# Mutations at the interface of a minibinder with PqqA binding protein

Target, PqqA binding protein: MTQNFNLEQKIALRVGHRIQWEEAQQAHVLLFPEGMIKLNESAAEILKRCDGSKTGAQIIEELSADYPDVDLTQDVLLFLADAQEKSWIDVVRAT

Starting minibinder: NNFEELGPNGEKLKLKILLKIFEDVFEDVYKVLKKMGVSEKVIKDVKEKMLKVFLENAPIWKTPKQARQFAKFHGLVWIDYVRALLQ

Backbone model:
């Protein structure tokens, strides 16, 4: 079942969320007021691109450059829908 | 690994070092929140919540630099969050 996430809107980390490399854990983490979460490599690669300048479709396109024979659309869509539900990201509305 | 080299009273000394790090970093956070017009009551609440997360994650860090880096970035997270609440 396709998630109700609109791939045509630009995406940003929600205010008060930051992604960064944590040397002690040798991994990217998502840092927020209540704590931090260790990210796996694919989560980190998607979230690093959620900077307000790119749509979900553009993020899929950028990631697919590294894996040209794999269709990443469903995987990224499901991740972004889940991240939105967890309040990690927001869509950026056009004025 | 600096913390592991502290010897027999190492956990007590590590805590003292960590608290000093936190206070130093929070001094910068305090100045920013104060300039934003945040009340002393809210600033105190932010400090208590930040300290709780800082101490809960202390076992992760092997060096004072790692602890300081975390505290610094967590302070930026809180500044961004509080700024959004004021709007």
């Amino acid at each position: 079942m396709t998630q109700n996430f609109n791939l045509e809107q630009k995406i940003a980390l929600r205010v008060g969320h930051r992604i960064q490399w944590e040397e002690a854990q040798q991994a990217h983490v998502l840092l927020f007021p209540e704590g931090m979460i260790k990210l796996n490599e694919s989560a980190a690669e998607i979230l690093k691109r959620c900077d307000g300048s790119k749509t979900g479709a553009q993020i899929i396109e950028e990631l697919s450059a590294d894996y040209p024979d794999v269709d990443l659309t469903q995987d990224v869509l499901l991740f972004l829908a889940d991240a939105q539900e967890k309040s990690w990201i927001d869509v950026v509305r056009a004025t | 690994n600096n913390f592991e080299e502290l010897g027999p009273n190492g956990e007590k000394l590590k805590l003292k070092i960590l608290l000093k790090i936190f206070e130093d970093v929070f001094e910068d956070v305090y100045k920013v929140l104060k300039k934003m017009g945040v009340s002393e009551k809210v600033i105190k609440d932010v400090k208590e919540k930040m300290l709780k997360v800082f101490l809960e994650n202390a076992p992760i860090w092997k060096t004072p630099k790692q602890a300081r880096q975390f505290a610094k970035f967590h302070g930026l997270v809180w500044i961004d969050y509080v700024r959004a609440l004021l709007q």

All structures and outcomes described here were computed predictions, and none was measured in a laboratory.

## The end of binder helix 3 and outlying positions

Round 1 introduced W78Q and A84D in helix 3 of the binder, with no appreciable predicted change. Gln78 kept the tryptophan's hydrogen bond to the backbone of target Pro33 and still packed against that residue, while Asp84 rested on target Val15 as the alanine had. Elsewhere, binder Lys49 gained contact with target Pro33 and a salt bridge to target Glu34, and binder His74 stopped packing on Pro33. Glutamine, like tryptophan, can donate a hydrogen bond, which may explain the tolerance. The starting design remained the parent sequence.

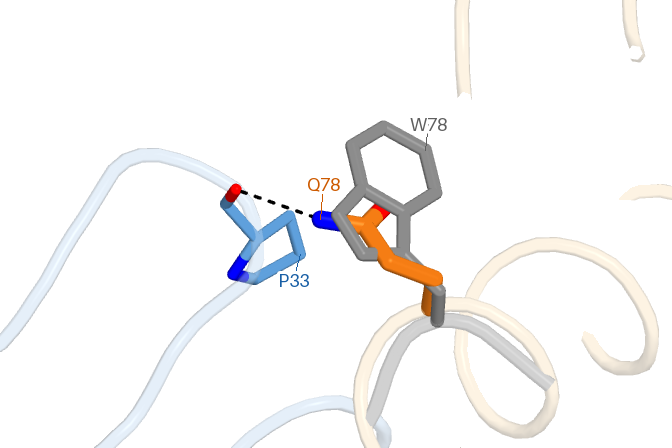
Binder mutation W78Q beside target Pro33, with the old side chain in gray, the new one in orange and the target in blue. These views use one predicted model apiece and draw its polar contacts as dashes; a bond that most other predictions lack is treated as absent in the text.

Round 2 combined G10S and K12E in helix 1 with K49R in helix 2 and produced a predicted gain. None of these binder positions held a steady contact with the target before or after, so the contacts did not explain the result. Serine suits a helix somewhat better than glycine, but any effect on the binder's own fold was conjecture. All three mutations entered the parent sequence.

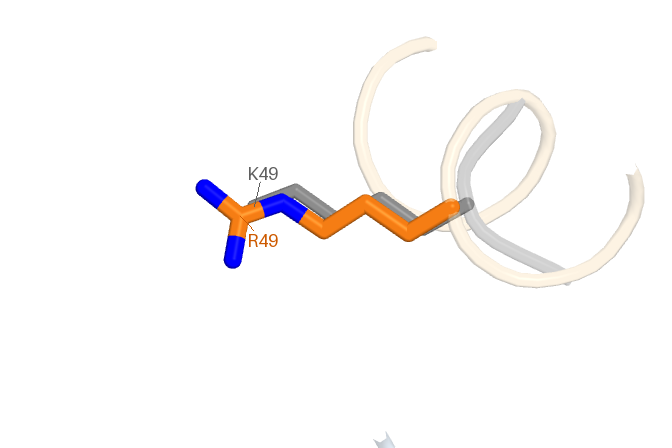
Binder mutation K49R, with no target residue near enough to be drawn.

## The surface around target Leu31 and Pro33

In round 3, I60Y in helix 2 and V77I in helix 3 gave a large predicted loss. Binder Val77 had sat among target Gly16, Arg18, Leu31, Phe32 and Pro33, and isoleucine kept all of these except Arg18. Binder Tyr60 still lay against target Gln25, but the neighbouring binder Trp61 lost its hydrogen bond to target Glu22. Both mutations added bulk, and either could have disturbed a close fit. Neither was kept.

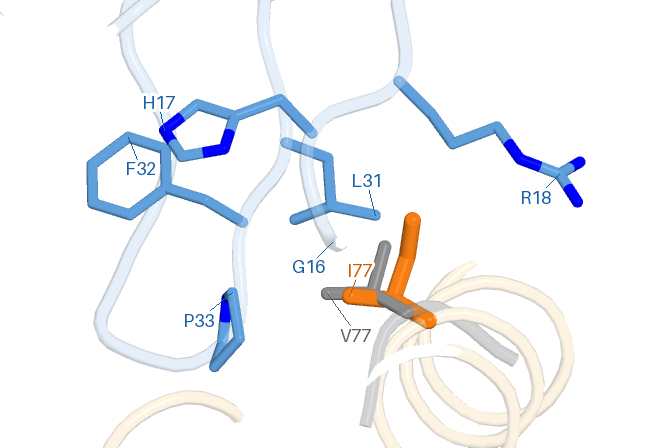
Binder mutation V77I among target Gly16, His17, Arg18, Leu31, Phe32 and Pro33.

Round 4 placed F70L, L76I and Y81Q in helix 3, and the predicted loss was large. Binder Phe70 had covered target Leu31 and Met36, a hydrophobic pair well suited to an aromatic ring, whereas leucine touched Glu22 and Leu31 and left Met36. Binder Ile76 packed more closely on target Arg18, and Gln81 stayed on target Pro33. Binder His74 also lost contact with target Leu31, and Trp61 lost its bond to target Glu22. Removing aromatic surface was a plausible cause, and the parent sequence was retained.

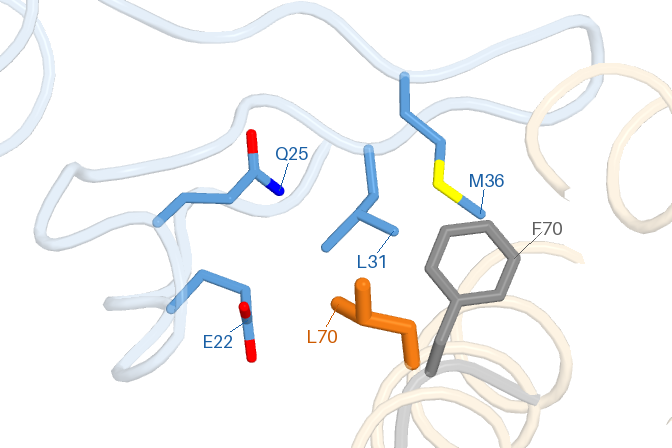
Binder mutation F70L with target Glu22, Gln25, Leu31 and Met36.

The mutations of round 5, I60Y, F70E and Y81L, led to a large predicted loss and were discarded. The parent residues had packed on target Gln25, on Leu31 and Met36, and on Pro33, respectively. The variant could not be placed on the target with confidence, so its contacts could not be read. A carboxylate facing leucine and methionine would be expected to be costly, although F70E was not tested alone.

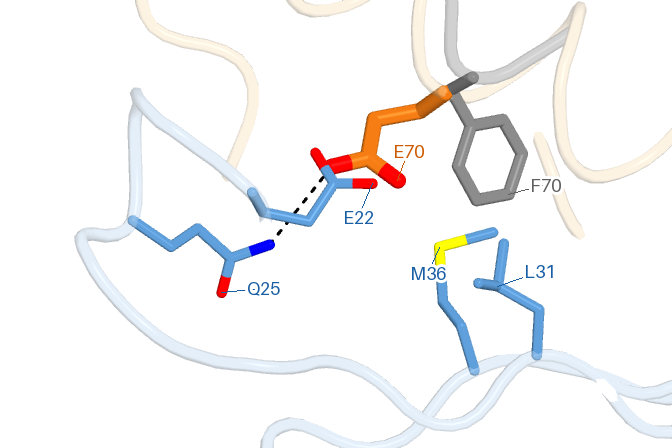
Binder mutation F70E with target Glu22, Gln25, Leu31 and Met36.

Round 6 tested H74F and Y81R in helix 3 and returned a predicted loss. Binder His74 had both packed on target Leu31 and Pro33 and hydrogen-bonded to the backbone of Phe32 and Pro33. Phenylalanine, with no polar ring atoms, preserved only the packing. Binder Trp78 also lost its backbone bond to target Pro33, and Val53 came away from target Glu34 and Gly35. A new salt bridge from binder Arg81 to Glu34 apparently did not compensate, and the variant was dropped.

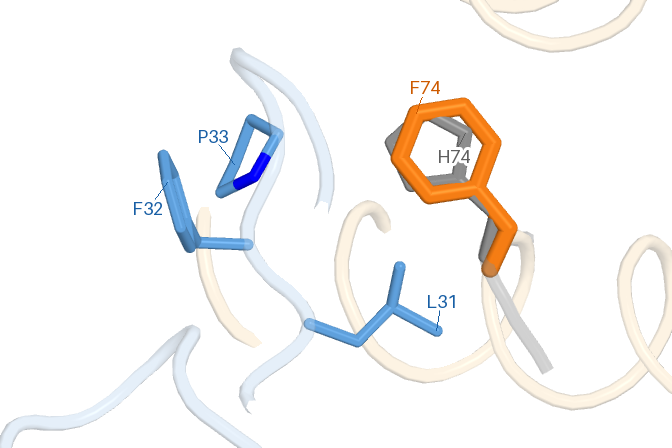
Binder mutation H74F next to target Leu31, Phe32 and Pro33.

## The target strand from Arg18 to Glu22 and its surroundings

In round 7, F73D and L76E in helix 3 brought a predicted gain. Binder Phe73 had simply rested against target Gln20, and aspartate kept that contact while adding a hydrogen bond. Binder Leu76 had only grazed target Arg18, whereas glutamate formed a salt bridge with it. The bond from binder Trp61 to target Glu22 was lost. This polar part of the strand seemed better matched by polar partners than by hydrophobic ones, though the share of each mutation was unknown. Both were carried into the parent sequence.

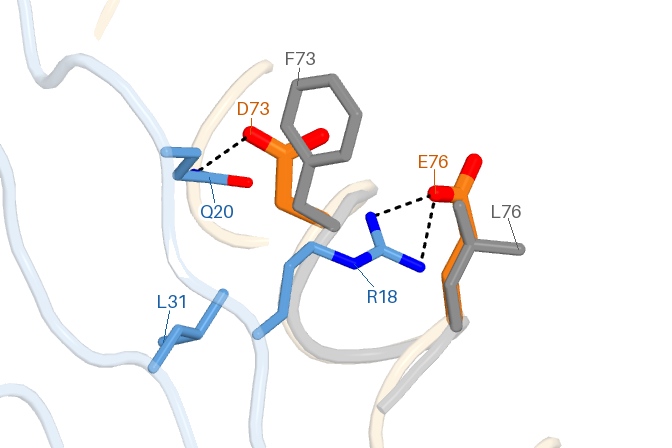
Binder mutations F73D and L76E with target Arg18, Gln20 and Leu31.

Round 8 paired V53A in helix 2 with F70N in helix 3, resulting in a predicted loss. Binder Ala53 hardly reached target Glu34 and Gly35, where valine had packed. Binder Asn70 only brushed target Glu22, Leu31 and Met36. Both side chains were smaller and less hydrophobic than those they replaced, so looser packing was the likely explanation. The parent sequence stayed as it was.

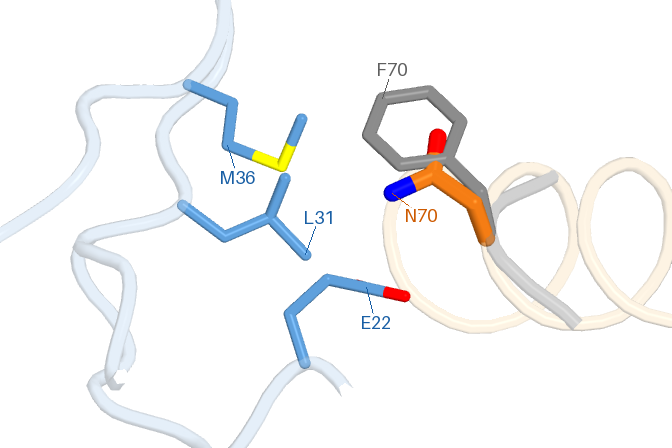
Binder mutation F70N with target Glu22, Leu31 and Met36.

Round 9 made the loop mutations N9G and W61F together with D73R in helix 3, and a predicted loss followed. Binder position 9 had no steady target contact in either form, and Phe61 gave up the tryptophan's marginal contact with target Glu22 and Ala24. Binder Arg73 still packed on target Gln20 but traded the hydrogen bond to it for one to the backbone of target Trp21. A positive charge near target Arg18 may have been unfavorable. The mutations were not adopted.

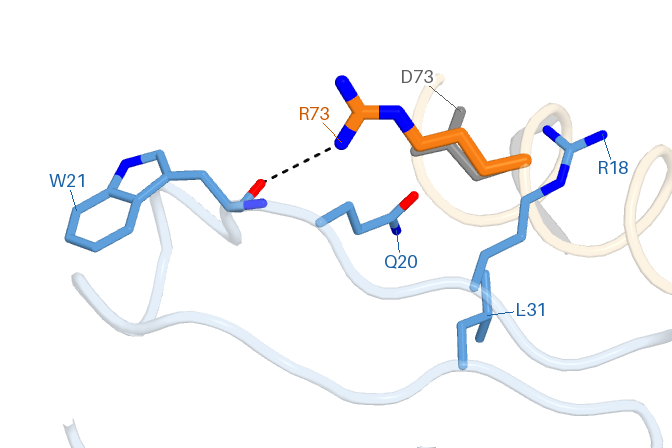
Binder mutation D73R with target Arg18, Gln20, Trp21 and Leu31.

E76S and Y81Q, both in helix 3, gave a predicted loss in round 10 and were set aside. Binder Ser76 hydrogen-bonded to target Arg18 but, being neutral, could not replace the salt bridge. Binder Gln81 remained on target Pro33 without the aromatic face that typically stacks well on proline. Either change could have accounted for the result.

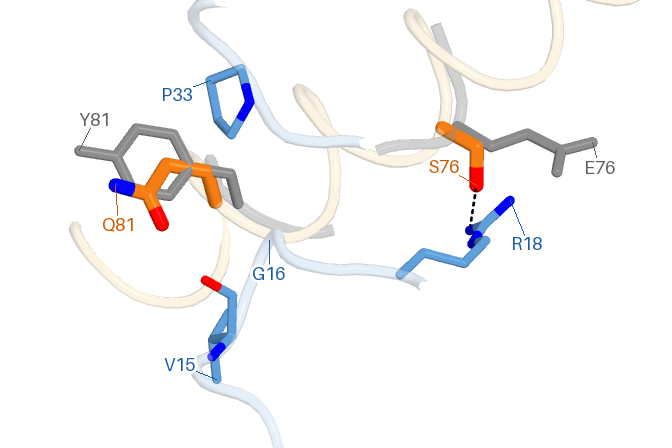
Binder mutations Y81Q and E76S with target Val15, Gly16, Arg18 and Pro33.

Round 11 combined R49L in helix 2 with D73G and H74Q in helix 3 and showed a large predicted loss. In the parent sequence, binder Arg49 by now formed a salt bridge with target Glu34, which leucine removed. Binder Gly73 lost the hydrogen bond to target Gln20, and Gln74 kept only the backbone bond to target Phe32. The salt bridge from binder Glu76 to target Arg18 and the bond from Trp78 to target Pro33 also disappeared. New hydrogen bonds from binder Trp61 to target Glu22 and from binder Gln69 to the target Trp21 backbone apparently could not offset so broad a disruption. The variant was rejected.

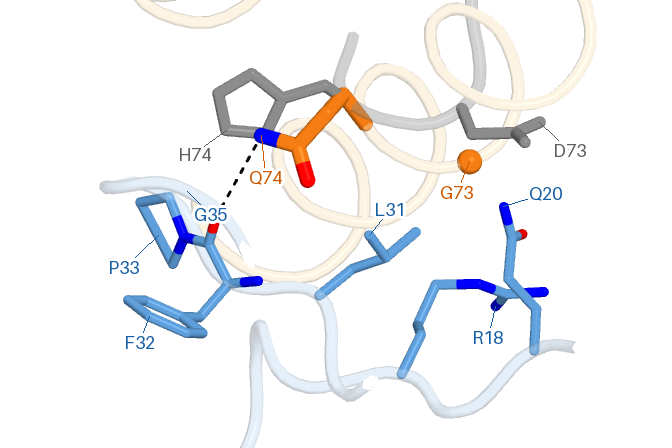
Binder mutations H74Q and D73G with target Arg18, Gln20, Leu31, Phe32, Pro33 and Gly35.

## The target loops at Val15 and Glu34

In round 12, Y81H and A84I near the end of helix 3 yielded a predicted loss. Binder His81 still packed on target Pro33 and Ile84 on target Val15, so the contacts offered no clear explanation. The smaller, more polar ring at 81 or the branched side chain at 84 may have fitted less well. Neither mutation was carried forward.

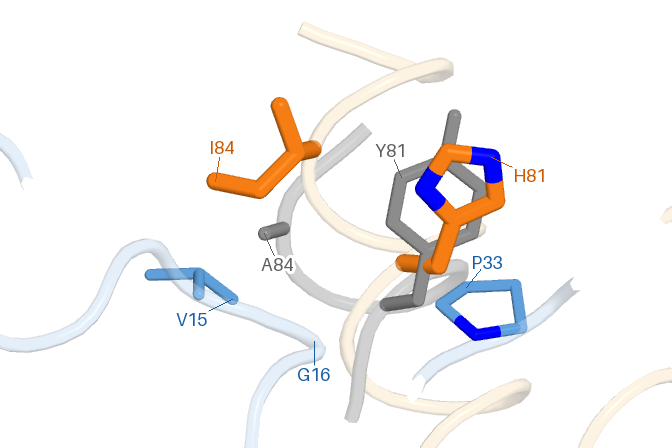
Binder mutations Y81H and A84I with target Val15, Gly16 and Pro33.

Round 13 introduced V53L and I60G in helix 2 and A84R in helix 3, at a large predicted loss. Binder Leu53 kept target Gly35 but not Glu34, Gly60 left target Gln25 and scarcely reached Ala24, and Arg84 stayed on target Val15. Binder Asn57, Gln66 and His74 lost their packing on target Met36, Ala24 and Pro33, respectively. These scattered changes suggested that altering helix 2 had shifted how the binder sat. The parent sequence was retained.

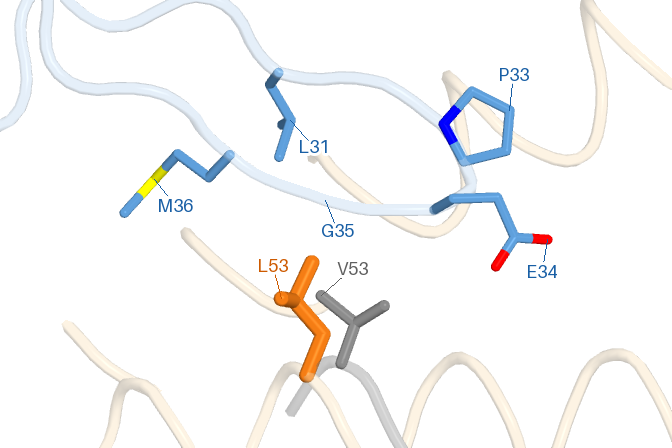
Binder mutation V53L with target Leu31, Pro33, Glu34, Gly35 and Met36.

Round 14 changed helix 3 with D73N, V77L and Y81G, and the outcome was a large predicted loss. Binder Asn73 touched target Gln20 without a hydrogen bond, while Leu77 exchanged target Arg18 for His17. Binder Gly81 no longer covered target Pro33, and Ala84 came off target Val15. Glycine removes a packing surface and tends to destabilize helices, but the larger residue at 77 could also have contributed. None of the three was kept.

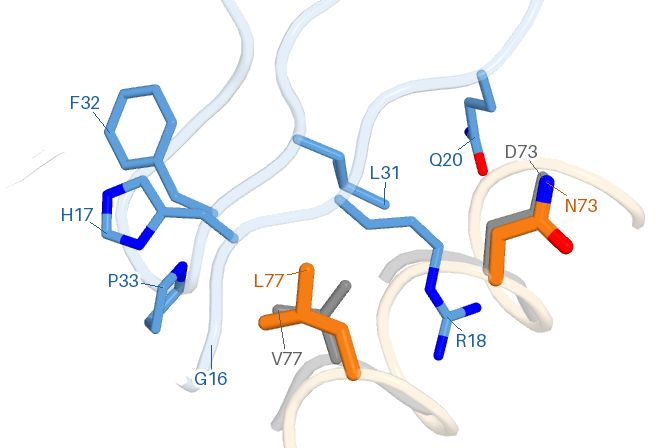
Binder mutations V77L and D73N with target Gly16, His17, Arg18, Gln20, Leu31, Phe32 and Pro33.

In round 15, V53R in helix 2 with D73E and Y81L in helix 3 produced a large predicted loss. Binder Arg53 gained a salt bridge and a backbone hydrogen bond to target Glu34 but left Gly35. Binder Glu73 replaced the hydrogen bond to target Gln20 with a salt bridge to Arg18, and Leu81 stayed on target Pro33. Added charge pairs thus did not ensure a better design, perhaps because the compact valine or the aromatic tyrosine mattered more. The variant was discarded.

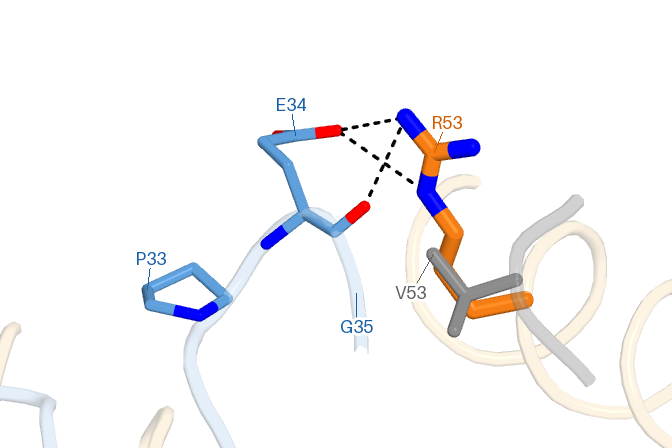
Binder mutation V53R beside target Pro33, Glu34 and Gly35.

## The interface rim and the middle of binder helix 3

Round 16 tested R49L in helix 2 and Q66W in helix 3, giving a predicted loss. Binder Leu49 lost the salt bridge to target Glu34, while Trp66 kept the glutamine's contact with target Ala24 and extended to Glu23. Both mutations put hydrophobic groups where the nearby target surface was acidic, which may have been a poor match. The parent sequence was unchanged.

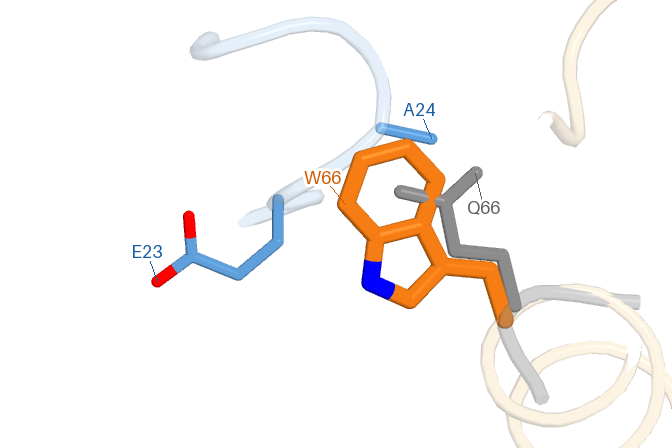
Binder mutation Q66W with target Glu23 and Ala24.

Round 17 placed L13E, R49K and D73N in helices 1, 2 and 3, and the prediction was essentially level. Binder position 13 had no steady target contact before or after. Binder Asn73 preserved both the packing and the hydrogen bond with target Gln20, suggesting that a negative charge was not essential there. Binder Lys49 did not hold the salt bridge to target Glu34, so that pair appeared dispensable in this setting. The variant did not replace the parent sequence.

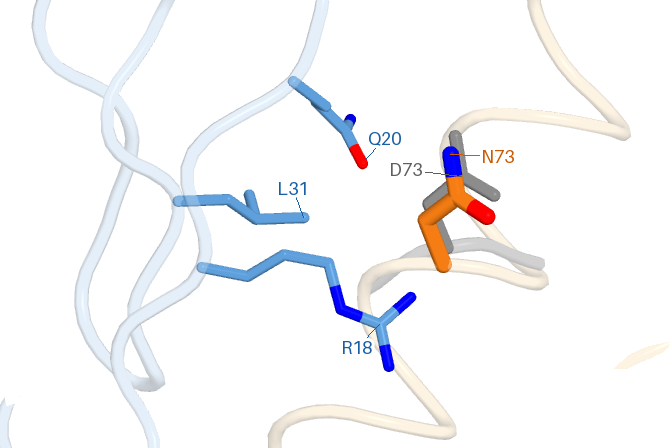
Binder mutation D73N with target Arg18, Gln20 and Leu31.

R49M in helix 2, with H74I and A84Y in helix 3, resulted in a predicted loss in round 18. Binder Met49 lost the salt bridge to target Glu34, and Tyr84 remained on target Val15. Binder Ile74 kept only target Leu31, giving up the packing on Pro33 and the backbone bonds to Phe32 and Pro33. Together with rounds 6 and 11, this pointed to the value of histidine's polar ring, although position 74 was never mutated alone. The variant was dropped.

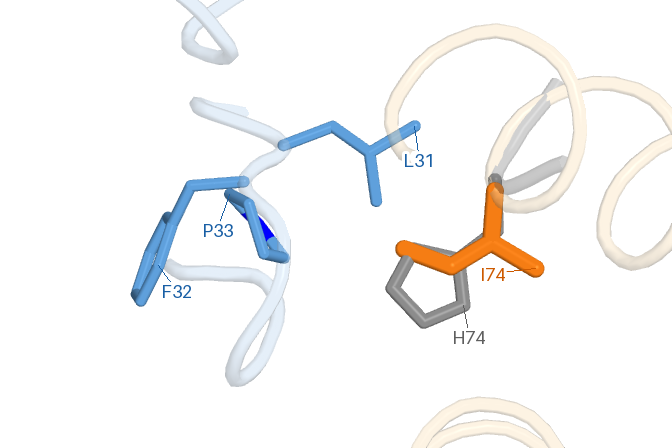
Binder mutation H74I next to target Leu31, Phe32 and Pro33.

Round 19 combined the loop mutations N9L and W61F with K20E in helix 1 and gave neither a predicted gain nor a loss. Binder positions 9 and 20 made no steady target contact in either form, and Phe61 lost only a faint contact with target Glu22 and Ala24. The tolerance of W61F here made D73R, or possibly N9G, the likelier source of the loss in round 9. The parent sequence was kept.

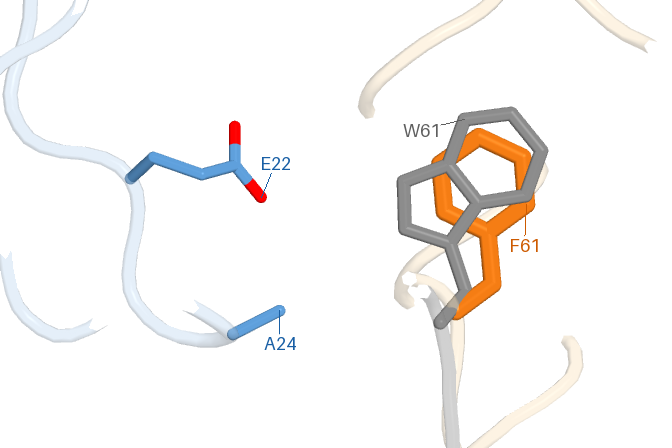
Binder mutation W61F with target Glu22 and Ala24.

## The interface as a whole

The best design was the parent sequence established in round 7, carrying G10S, K12E, K49R, F73D and L76E. It showed a large predicted gain over the starting design, and its interface was modelled with confidence.

Final minibinder: NNFEELGPNSEELKLKILLKIFEDVFEDVYKVLKKMGVSEKVIKDVKERMLKVFLENAPIWKTPKQARQFAKDHGEVWIDYVRALLQ

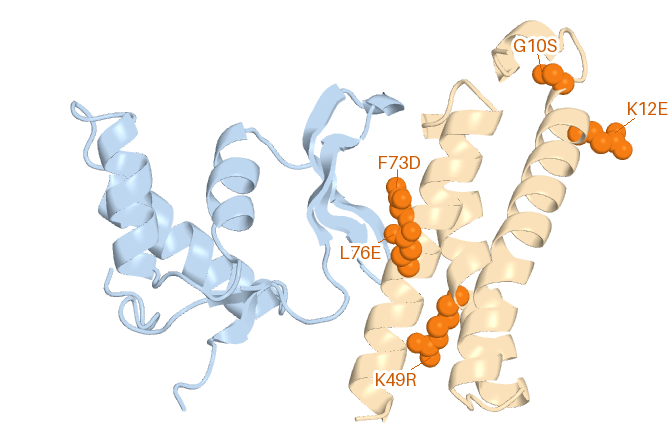
The whole final complex, with the target in pale blue, the binder in pale orange and the side chains that differ from the start as orange spheres.

The predictions favored a binder whose helix 3 fitted closely over target Leu31, Pro33 and Met36. On the binder, this meant an aromatic Phe70, a His74 that could both pack and hydrogen-bond to the target backbone, a compact Val77, a hydrogen-bond donor at 78 and an aromatic Tyr81. Binder Val53, Asn57 and Ile60 added packing from helix 2. Beside this patch, the favored partners were polar: aspartate or asparagine at binder position 73 for target Gln20, and glutamate at 76 for target Arg18. Binder Arg49 paired with target Glu34, though lysine was tolerated, as were phenylalanine at 61 and aspartate at 84.

The predictions disfavored variants that enlarged binder Val77, resized Val53 or Ile60, replaced Phe70, His74 or Tyr81, put arginine or glycine at 73, or made position 49 hydrophobic. Because mutations always came in groups, these preferences were inferences. Overall, new salt bridges appeared useful only when the existing packing and backbone hydrogen bonds were preserved.